Antibody variants against a bacterial DUF488 protein

An aspartate on a helix, flanked by isoleucines and close to a loop proline, marks this site on a bacterial DUF488 domain-containing protein. The binder is an antibody Fv. Every structure here, and every gain, loss or lack of effect, is a computed estimate rather than a measurement.

Target sequence: MKVYTVGTSKKNAEEFFGILKKADIEKIIDIRLNNRSQLLGFSKGQDLKYLCEKCHGIKYEYVPLLAPTKELLKKYQKDKDWSFYEAKFLRILESRPTIDIFQKTCGDVKNVCLLCSEPTPQHCHRRLVAEYIANHMDNVEIIHL

Starting design: VH: QVQLQESGPGLVKPSETLSLTCTVSGFSIINKGWHWVRQAPGKGLEWLGVIYSKGNTKYNTPFTSRLTISVDTSKNQFSLKLSSVTAADTAVYYCARLYSPERSHWGQGTLVTVSS VL: EIVLTQSPDFQSVTPKEKVTITCRASQSVLFLLHWYQQKPDQSPKLLIKHASELVSGIPSRFSGSGSGTDFTLTINSLEAEDAATYYCQQSFVYPFTFGQGTKLEIK

In silico complex, binder last:
């Protein structure tokens, strides 16, 4: 199984869907805490679901259980303390049935993509989720798009 | 069809170790959480812990010092050991799959009595 | 740890009546609350998953509602076979926890 990650920021729709098609992505797992803002444009959850499923044949599911808490995200937005955020977010993943949530969401797909807003994975929970999955499941390869 | 079956001694002496094995058939245990739950006579359900196929465990707080859950992926089995047992550990022990796309799966349960 | 408190602990009911059982969580569990039925000398049986999703093969007289901290199991038109103990269970965070149970008897 391959677990890809992607961010929506600094991409237009053509670039974004081009990347997904080139990687043969079968399903997007949206792990954003909030996907409803009108400011998200094409990546607003309702519109993204439609574009993925009806225009590109990519399954879409919103899974906020794999997102940070509102409190943790607010704290990070104020202080930019990645070390604290990383430690707390990993504890959240450990406290939940994260592997079962991921397995239920994936079904039988081989190429799945975790979606968040950040342009790069270094300071994004999508990297932490991908690494957690790879550390707790057999035969998982991580690929950051 | 997924089936879970508990096996092990039904009688354990105080201060000794309770040991049970759950055999899973019809489904691979790989990359899934597998649970132990117990129920004392006339009491409610008590979650004991979970294991994943890479050996990661979570235990209910009262049991962290006495409970060991292990997995043998080659036999499609997972096991429970509870040390230093007392009469309070007398219960029906269930192995279970509690997080499934369709439904939960439970073993039949096995009564373990702690008595001299 | 999340404590689940059920009400009532016990209820004696007449067939064909509507029965309501509540479960209150000490903290939000979002929609990750499930309902089980257990008859004497049997394993628990899942009725409702994710607060309101009826499990395949379960009679439509069973329904669930709620989110966050307050949840309800409803049995419309109770049948004699519904005499059992009912448990709520949360799967939001470890440790998983169960409510104390609600025993239903038929008058």
């Amino acid at each position: 199984m391959k677990v890809y990650t992607v961010g929506t920021s600094k991409k237009n729709a053509e670039e974004f869907f081009g990347i997904l098609k080139k990687a043969d992505i079968e399903k997007i797992i949206d792990i954003r805490l909030n996907n409803r803002s009108q400011l998200l444009g094409f990546s607003k959850g309702q519109d993204l679901k439609y574009l993925c499923e009806k225009c590109h044949g990519i399954k879409y599911e919103y899974v906020p259980l794999l997102a940070p808490t509102k409190e943790l995200l607010k704290k990070y937005q104020k202080d930019k303390d990645w070390s604290f955020y990383e430690a707390k977010f990993l504890r959240i993943l450990e406290s939940r049935p994260t592997i079962d949530i991921f397995q239920k969401t994936c079904g039988d797909v081989k190429n799945v993509c975790l979606l968040c807003s950040e342009p790069t994975p270094q300071h994004c929970h999508r990297r932490l989720v991908a690494e957690y999955i790879a550390n707790h499941m057999d035969n998982v390869e991580i690929i950051h798009l | 069809q997924v089936q879970l079956q508990e096996s092990g001694p039904g009688l354990v002496k105080p201060s000794e170790t309770l040991s049970l094995t759950c055999t899973v058939s019809g489904f691979s245990i790989i990359n899934k959480g597998w649970h132990w739950v117990r129920q004392a006579p006339g009491k409610g359900l008590e979650w004991l812990g979970v294991i994943y196929s890479k050996g990661n465990t979570k235990y209910n707080t009262p049991f962290t010092s006495r409970l060991t859950i292990s997995v043998d992926t080659s036999k499609n089995q997972f096991s429970l050991k509870l040390s230093s047992v007392t009469a309070a550990d007398t219960a029906v022990y269930y192995c279970a799959r509690l997080y499934s796309p369709e439904r939960s799966h439970w073993g039949q349960g096995t009564l373990v009595t702690v008595s001299s | 740890e999340i404590v689940l408190t059920q009400s009532p602990d016990f209820q004696s009911v007449t067939p064909k009546e509507k029965v309501t059982i509540t479960c209150r969580a000490s903290q939000s569990v979002l929609f990750l609350l499930h309902w089980y039925q257990q008859k004497p000398d049997q394993s628990p049986k899942l009725l409702i998953k994710h607060a309101s999703e009826l499990v395949s093969g379960i009679p439509s007289r069973f329904s669930g509602s709620g989110s966050g901290t307050d949840f309800t199991l409803t049995i419309n038109s109770l049948e004699a076979e519904d005499a059992a103990t009912y448990y709520c269970q949360q799967s939001f965070v470890y440790p998983f926890t169960f409510g104390q149970g609600t025993k239903l008897e038929i008058k």

Numbering is sequential along each chain and follows no antibody scheme. At the start, the heavy chain covers the target's helix around Asp100 and reaches its residues His136 to Asp138, while the light chain meets target Leu65 and Ser95 to Pro97. Each variant is built on and compared with the current lead, initially the starting design.

What does heavy-chain S100D do, at a CDR-H3 serine with no steady target contact?

Result: It is predicted to be advantageous and becomes the current lead. The new heavy-chain aspartate makes no lasting contact either, so the contacts do not explain the gain.

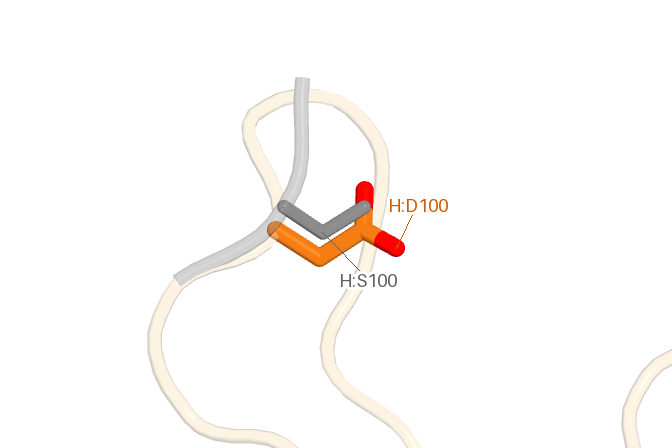
Heavy-chain S100D, with the old side chain gray and the new one orange; target residues, blue in close-ups, are too distant to appear here. Each close-up shows one of several predicted models, with close polar atoms joined by dashes; the text follows the consensus of the predictions, so the two can differ.

Heavy-chain Tyr52, in CDR-H2, rests against target Ile99 and Asp100 and hydrogen-bonds to the latter. How does Y52W fare?

Result: The change is expected to hurt and is dropped. Tryptophan keeps only the Ile99 contact, and the backbone of heavy-chain Gly33 loses its own hydrogen bond to target Asp100, although heavy-chain Ile30 and Asn31 gain packing against target Asp138. The larger ring probably disturbs the bonding around target Asp100.

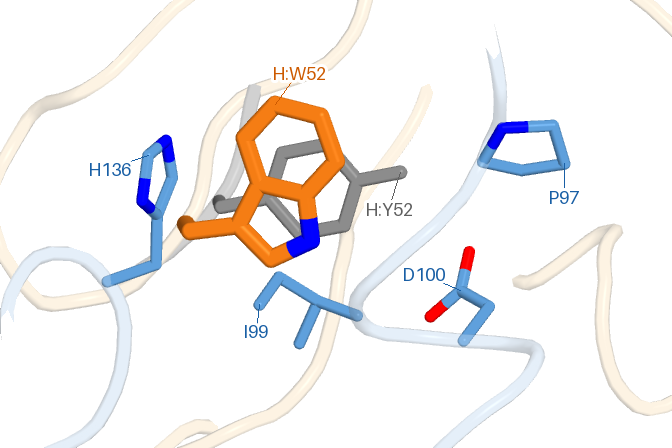
Heavy-chain Y52W beside target Pro97, Ile99, Asp100 and His136.

What if heavy-chain Y52L puts leucine in place of that same tyrosine at target Ile99 and Asp100?

Result: This is predicted to be severely damaging, and Tyr52 stays. The complex cannot be modelled with confidence, so the new contacts are unknown. Leucine lacks both the flat ring and the hydroxyl, which may be what suits tyrosine to this mixed greasy and acidic surface.

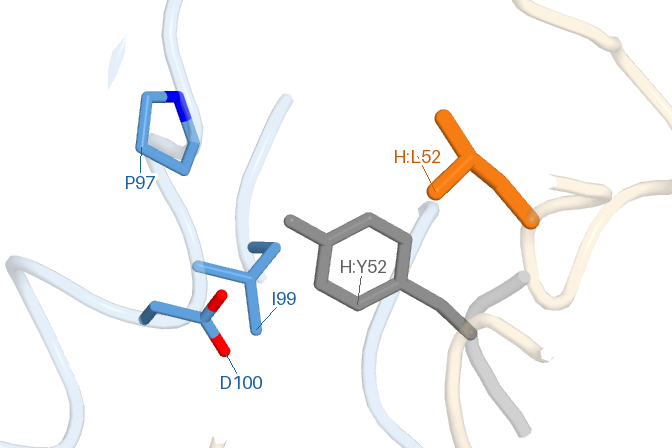
Heavy-chain Y52L with target Pro97, Ile99 and Asp100.

Heavy-chain Ser104, in CDR-H3, has no regular partner on the target. What follows from S104I?

Result: It is expected to help and is carried forward. Isoleucine also stays off the target, but heavy-chain Asp100 now lies against target Lys104, and heavy-chain Asn31 trades its backbone hydrogen bond to target Gln103 for packing. The branched side chain may act indirectly, by adjusting the loop.

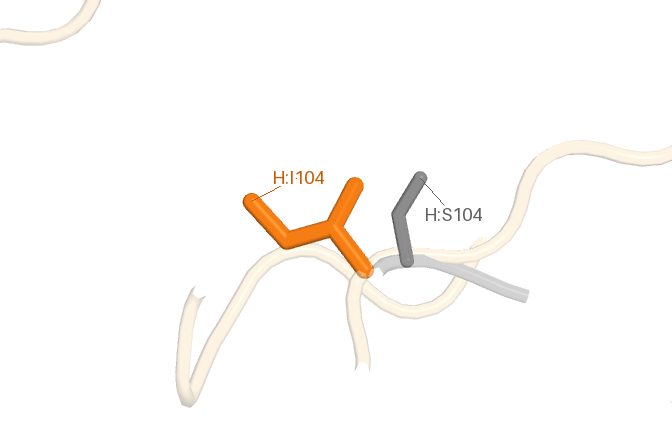
Heavy-chain S104I, with no target residue near enough to draw.

What happens when light-chain F31Y and S91N come together? Phe31 in CDR-L1 has no settled target contact, and Ser91 in CDR-L3 only grazes target Pro97.

Result: The pair is predicted to be advantageous, and both changes join the current lead. Tyr31 brushes target Leu65, while Asn91 grazes Pro97 as serine did. Such faint contacts explain little, and neither change can be credited alone.

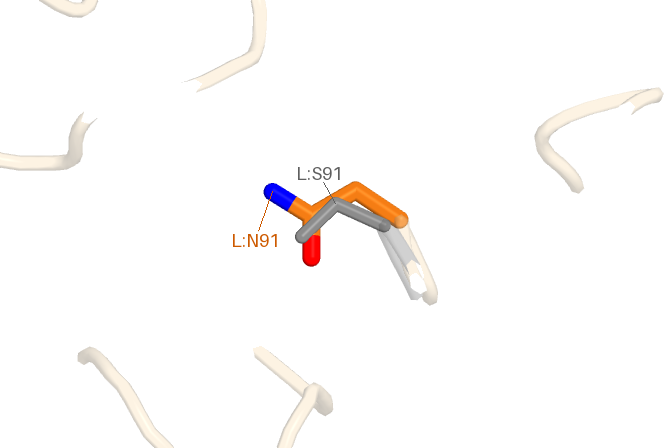
Light-chain S91N, with no target residue in drawing range.

Does heavy-chain R103Q matter, at a CDR-H3 arginine without a stable target contact?

Result: It is predicted to be tolerated, with no real gain, so the current lead stands. Glutamine finds no partner either, suggesting that this charge contributes little.

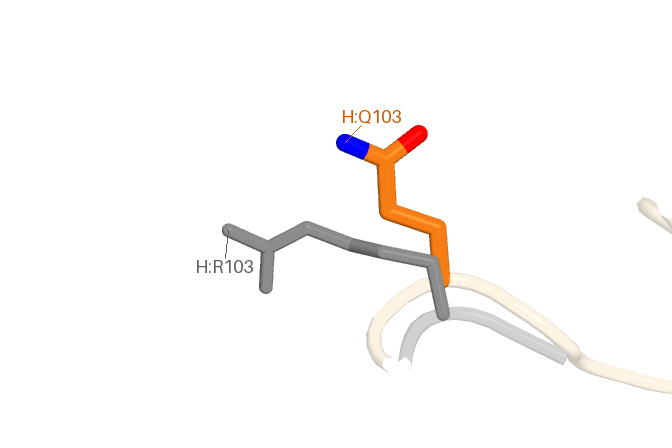
Heavy-chain R103Q, with no target residue close enough to show.

Light-chain Ser52, in CDR-L2, makes no consistent target contact. What about S52K?

Result: The expected effect is neutral, and the change is not kept. Lysine does not engage the target, and a hydrogen bond gained elsewhere, from heavy-chain Asn56 to target His136, brings no evident benefit.

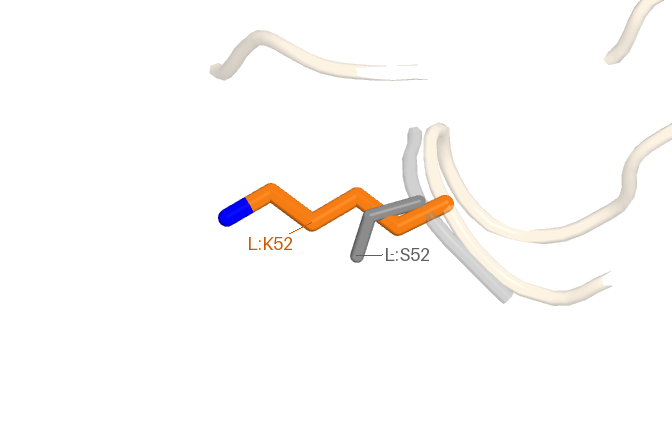
Light-chain S52K, with the target out of drawing range.

How does heavy-chain T57A do, trimming a CDR-H2 threonine that has no lasting hold on the target?

Result: It is expected neither to help nor to hurt, and is left out. Alanine is equally uninvolved, so the threonine hydroxyl seems dispensable.

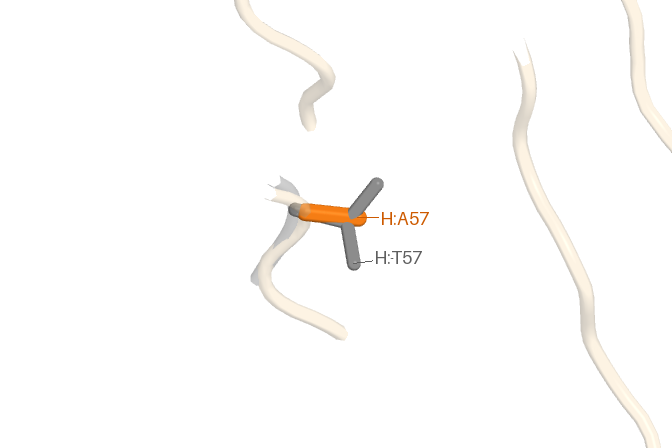
Heavy-chain T57A, without any target residue nearby to draw.

Light-chain Tyr94, in CDR-L3, lies against target Arg96 and Pro97 and shares a backbone-to-backbone hydrogen bond with target Ser95. What does Y94I do?

Result: The change is predicted to be strongly damaging and is discarded. Isoleucine retains those contacts, but salt bridges vanish between heavy-chain Lys54 and target Asp138 and between heavy-chain Arg97 and target Asp100. Lys54 instead bonds to the backbone of target Ala134. The tyrosine may help seat the whole Fv in a way that a shorter, branched side chain cannot.

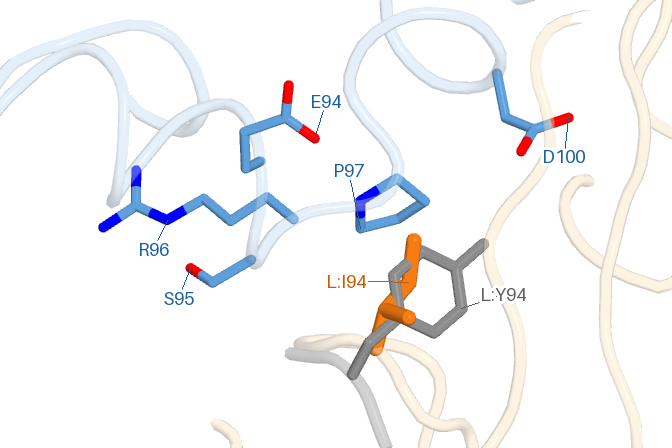
Light-chain Y94I among target Glu94, Ser95, Arg96, Pro97 and Asp100.

Light-chain Tyr31 just brushes target Leu65. What comes of Y31V?

Result: Valine is predicted to be tolerated but no better, so tyrosine remains. The faint contact disappears, which suggests that the earlier paired gain does not depend on having tyrosine here.

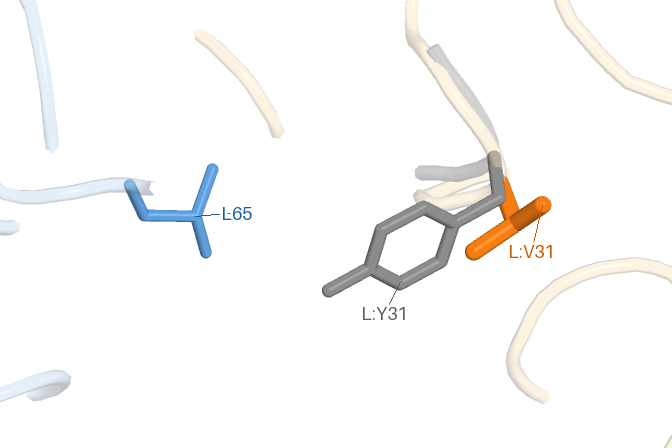
Light-chain Y31V near target Leu65.

Light-chain Phe96, in CDR-L3, sits against target Pro97. What is the effect of adding a hydroxyl through F96Y?

Result: It is expected to hurt, and phenylalanine is retained. Tyrosine only skims Pro97. Its hydroxyl probably fits poorly in this nonpolar contact and shifts the ring away.

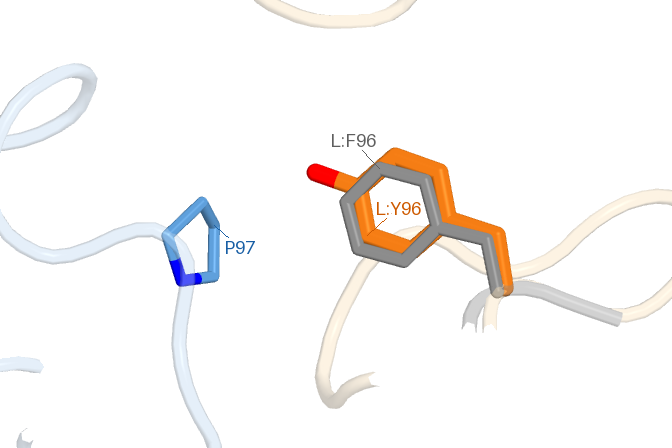
Light-chain F96Y next to target Pro97.

Heavy-chain Tyr99, in CDR-H3, spans target Pro97, Asp100, Ile101 and Lys104. How does Y99W compare?

Result: The swap is predicted to be tolerated, leaving the current lead unchanged. Tryptophan loses Lys104 but keeps the other partners, so either broad aromatic ring appears able to cover this patch.

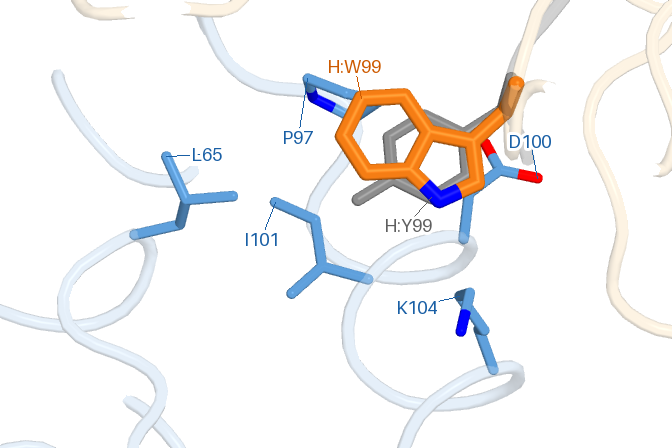
Heavy-chain Y99W with target Leu65, Pro97, Asp100, Ile101 and Lys104.

What if heavy-chain Y99L is combined with light-chain Y94K? The first tyrosine covers target Pro97 and the adjoining helix, and the second meets target Ser95, Arg96 and Pro97.

Result: Together they are expected to hurt badly, and neither is kept. No reliable binding arrangement emerges. Losing both rings may remove too much packing, and lysine could be repelled by target Arg96, but the effects cannot be separated.

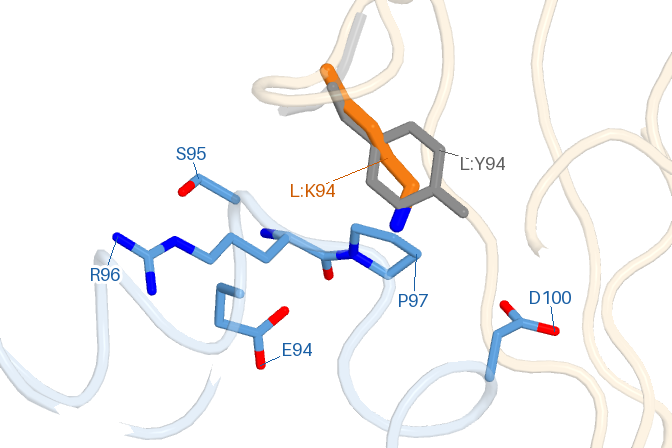
Light-chain Y94K, laid onto the earlier design's pose, with target Glu94, Ser95, Arg96, Pro97 and Asp100.

Light-chain Val93, in CDR-L3, touches target Ser95. Does V93I make a difference?

Result: Essentially none is predicted, and valine stays. Isoleucine touches the same serine, apparently gaining nothing from its extra carbon.

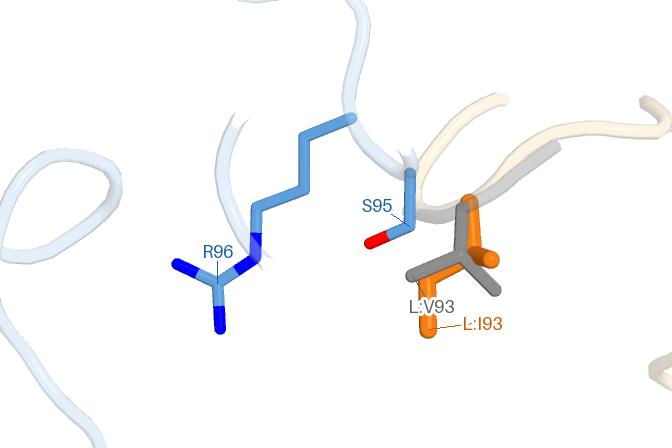
Light-chain V93I beside target Ser95 and Arg96.

Heavy-chain Arg97, in CDR-H3, forms a salt bridge with target Asp100. What happens with R97L?

Result: This variant is predicted to be damaging and is set aside. Leucine makes no steady target contact, and the lost charge pairing is the likely cost.

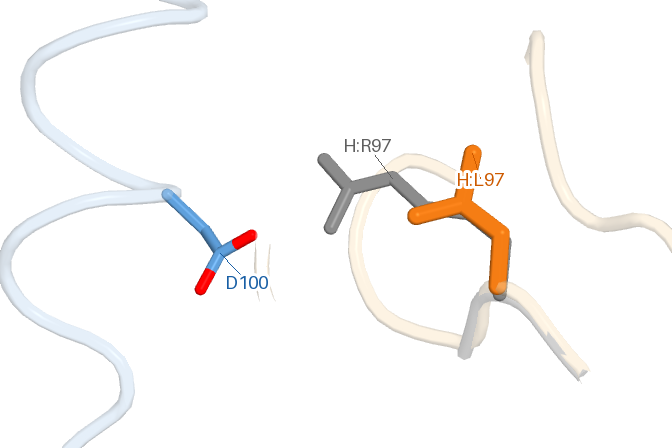
Heavy-chain R97L with target Asp100.

How do heavy-chain Y99R and light-chain Y94V fare together? They replace the tyrosine over target Pro97, Asp100, Ile101 and Lys104 and the one along target Ser95 to Pro97.

Result: The combination is predicted to be highly damaging, so the current lead holds. Its placement on the target is too uncertain to assign contacts. Lost aromatic packing is again plausible, though the Y94I outcome suggests that the light-chain change could account for much of the drop.

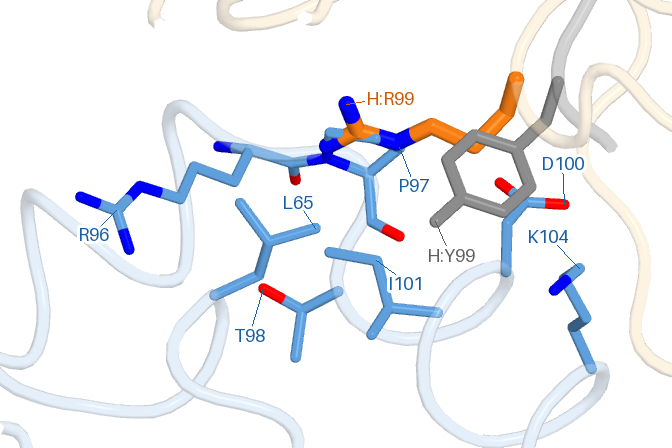
Heavy-chain Y99R, laid onto the earlier design's pose, with target residues including Pro97, Asp100, Ile101 and Lys104.

The best design overall carries heavy-chain S100D and S104I with light-chain F31Y and S91N. It is predicted to be far better than the start, and its interface is modelled with confidence.

Final design: VH: QVQLQESGPGLVKPSETLSLTCTVSGFSIINKGWHWVRQAPGKGLEWLGVIYSKGNTKYNTPFTSRLTISVDTSKNQFSLKLSSVTAADTAVYYCARLYDPERIHWGQGTLVTVSS VL: EIVLTQSPDFQSVTPKEKVTITCRASQSVLYLLHWYQQKPDQSPKLLIKHASELVSGIPSRFSGSGSGTDFTLTINSLEAEDAATYYCQQNFVYPFTFGQGTKLEIK

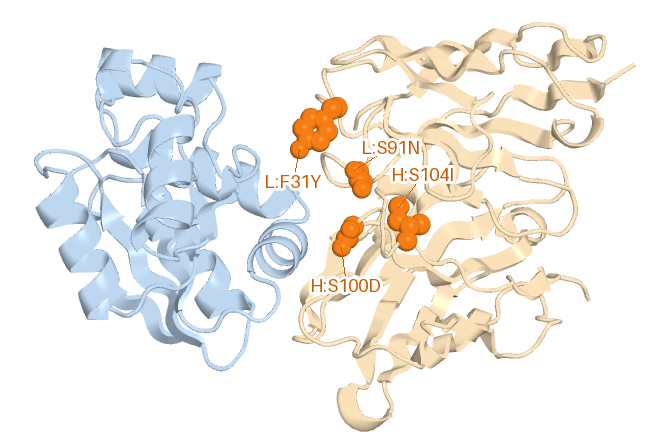
The whole final complex, with the target pale blue, the binder pale orange and the side chains that differ from the start as orange spheres.

What does this target want from a binder? The predictions favor surrounding target Asp100 with polar partners: tyrosine at heavy-chain 52, arginine at heavy-chain 97 and the backbone of heavy-chain Gly33. Around target Pro97 they favor aromatic rings, namely tyrosine at light-chain 94, phenylalanine at light-chain 96, and tyrosine or tryptophan at heavy-chain 99. At the edges, heavy-chain Lys54 and Lys58 pair with target Asp138 and Glu94, and light-chain Leu32 and Phe92 cover target Leu65, though no variant tests these.

The predicted gains come from positions with little direct contact: aspartate at heavy-chain 100, isoleucine at heavy-chain 104, and the light-chain Tyr31 and Asn91 pair. The predictions argue against tryptophan or leucine at heavy-chain 52, leucine at heavy-chain 97, a hydroxyl on light-chain Phe96, and giving up the ring of light-chain Tyr94, alone or together with that of heavy-chain Tyr99.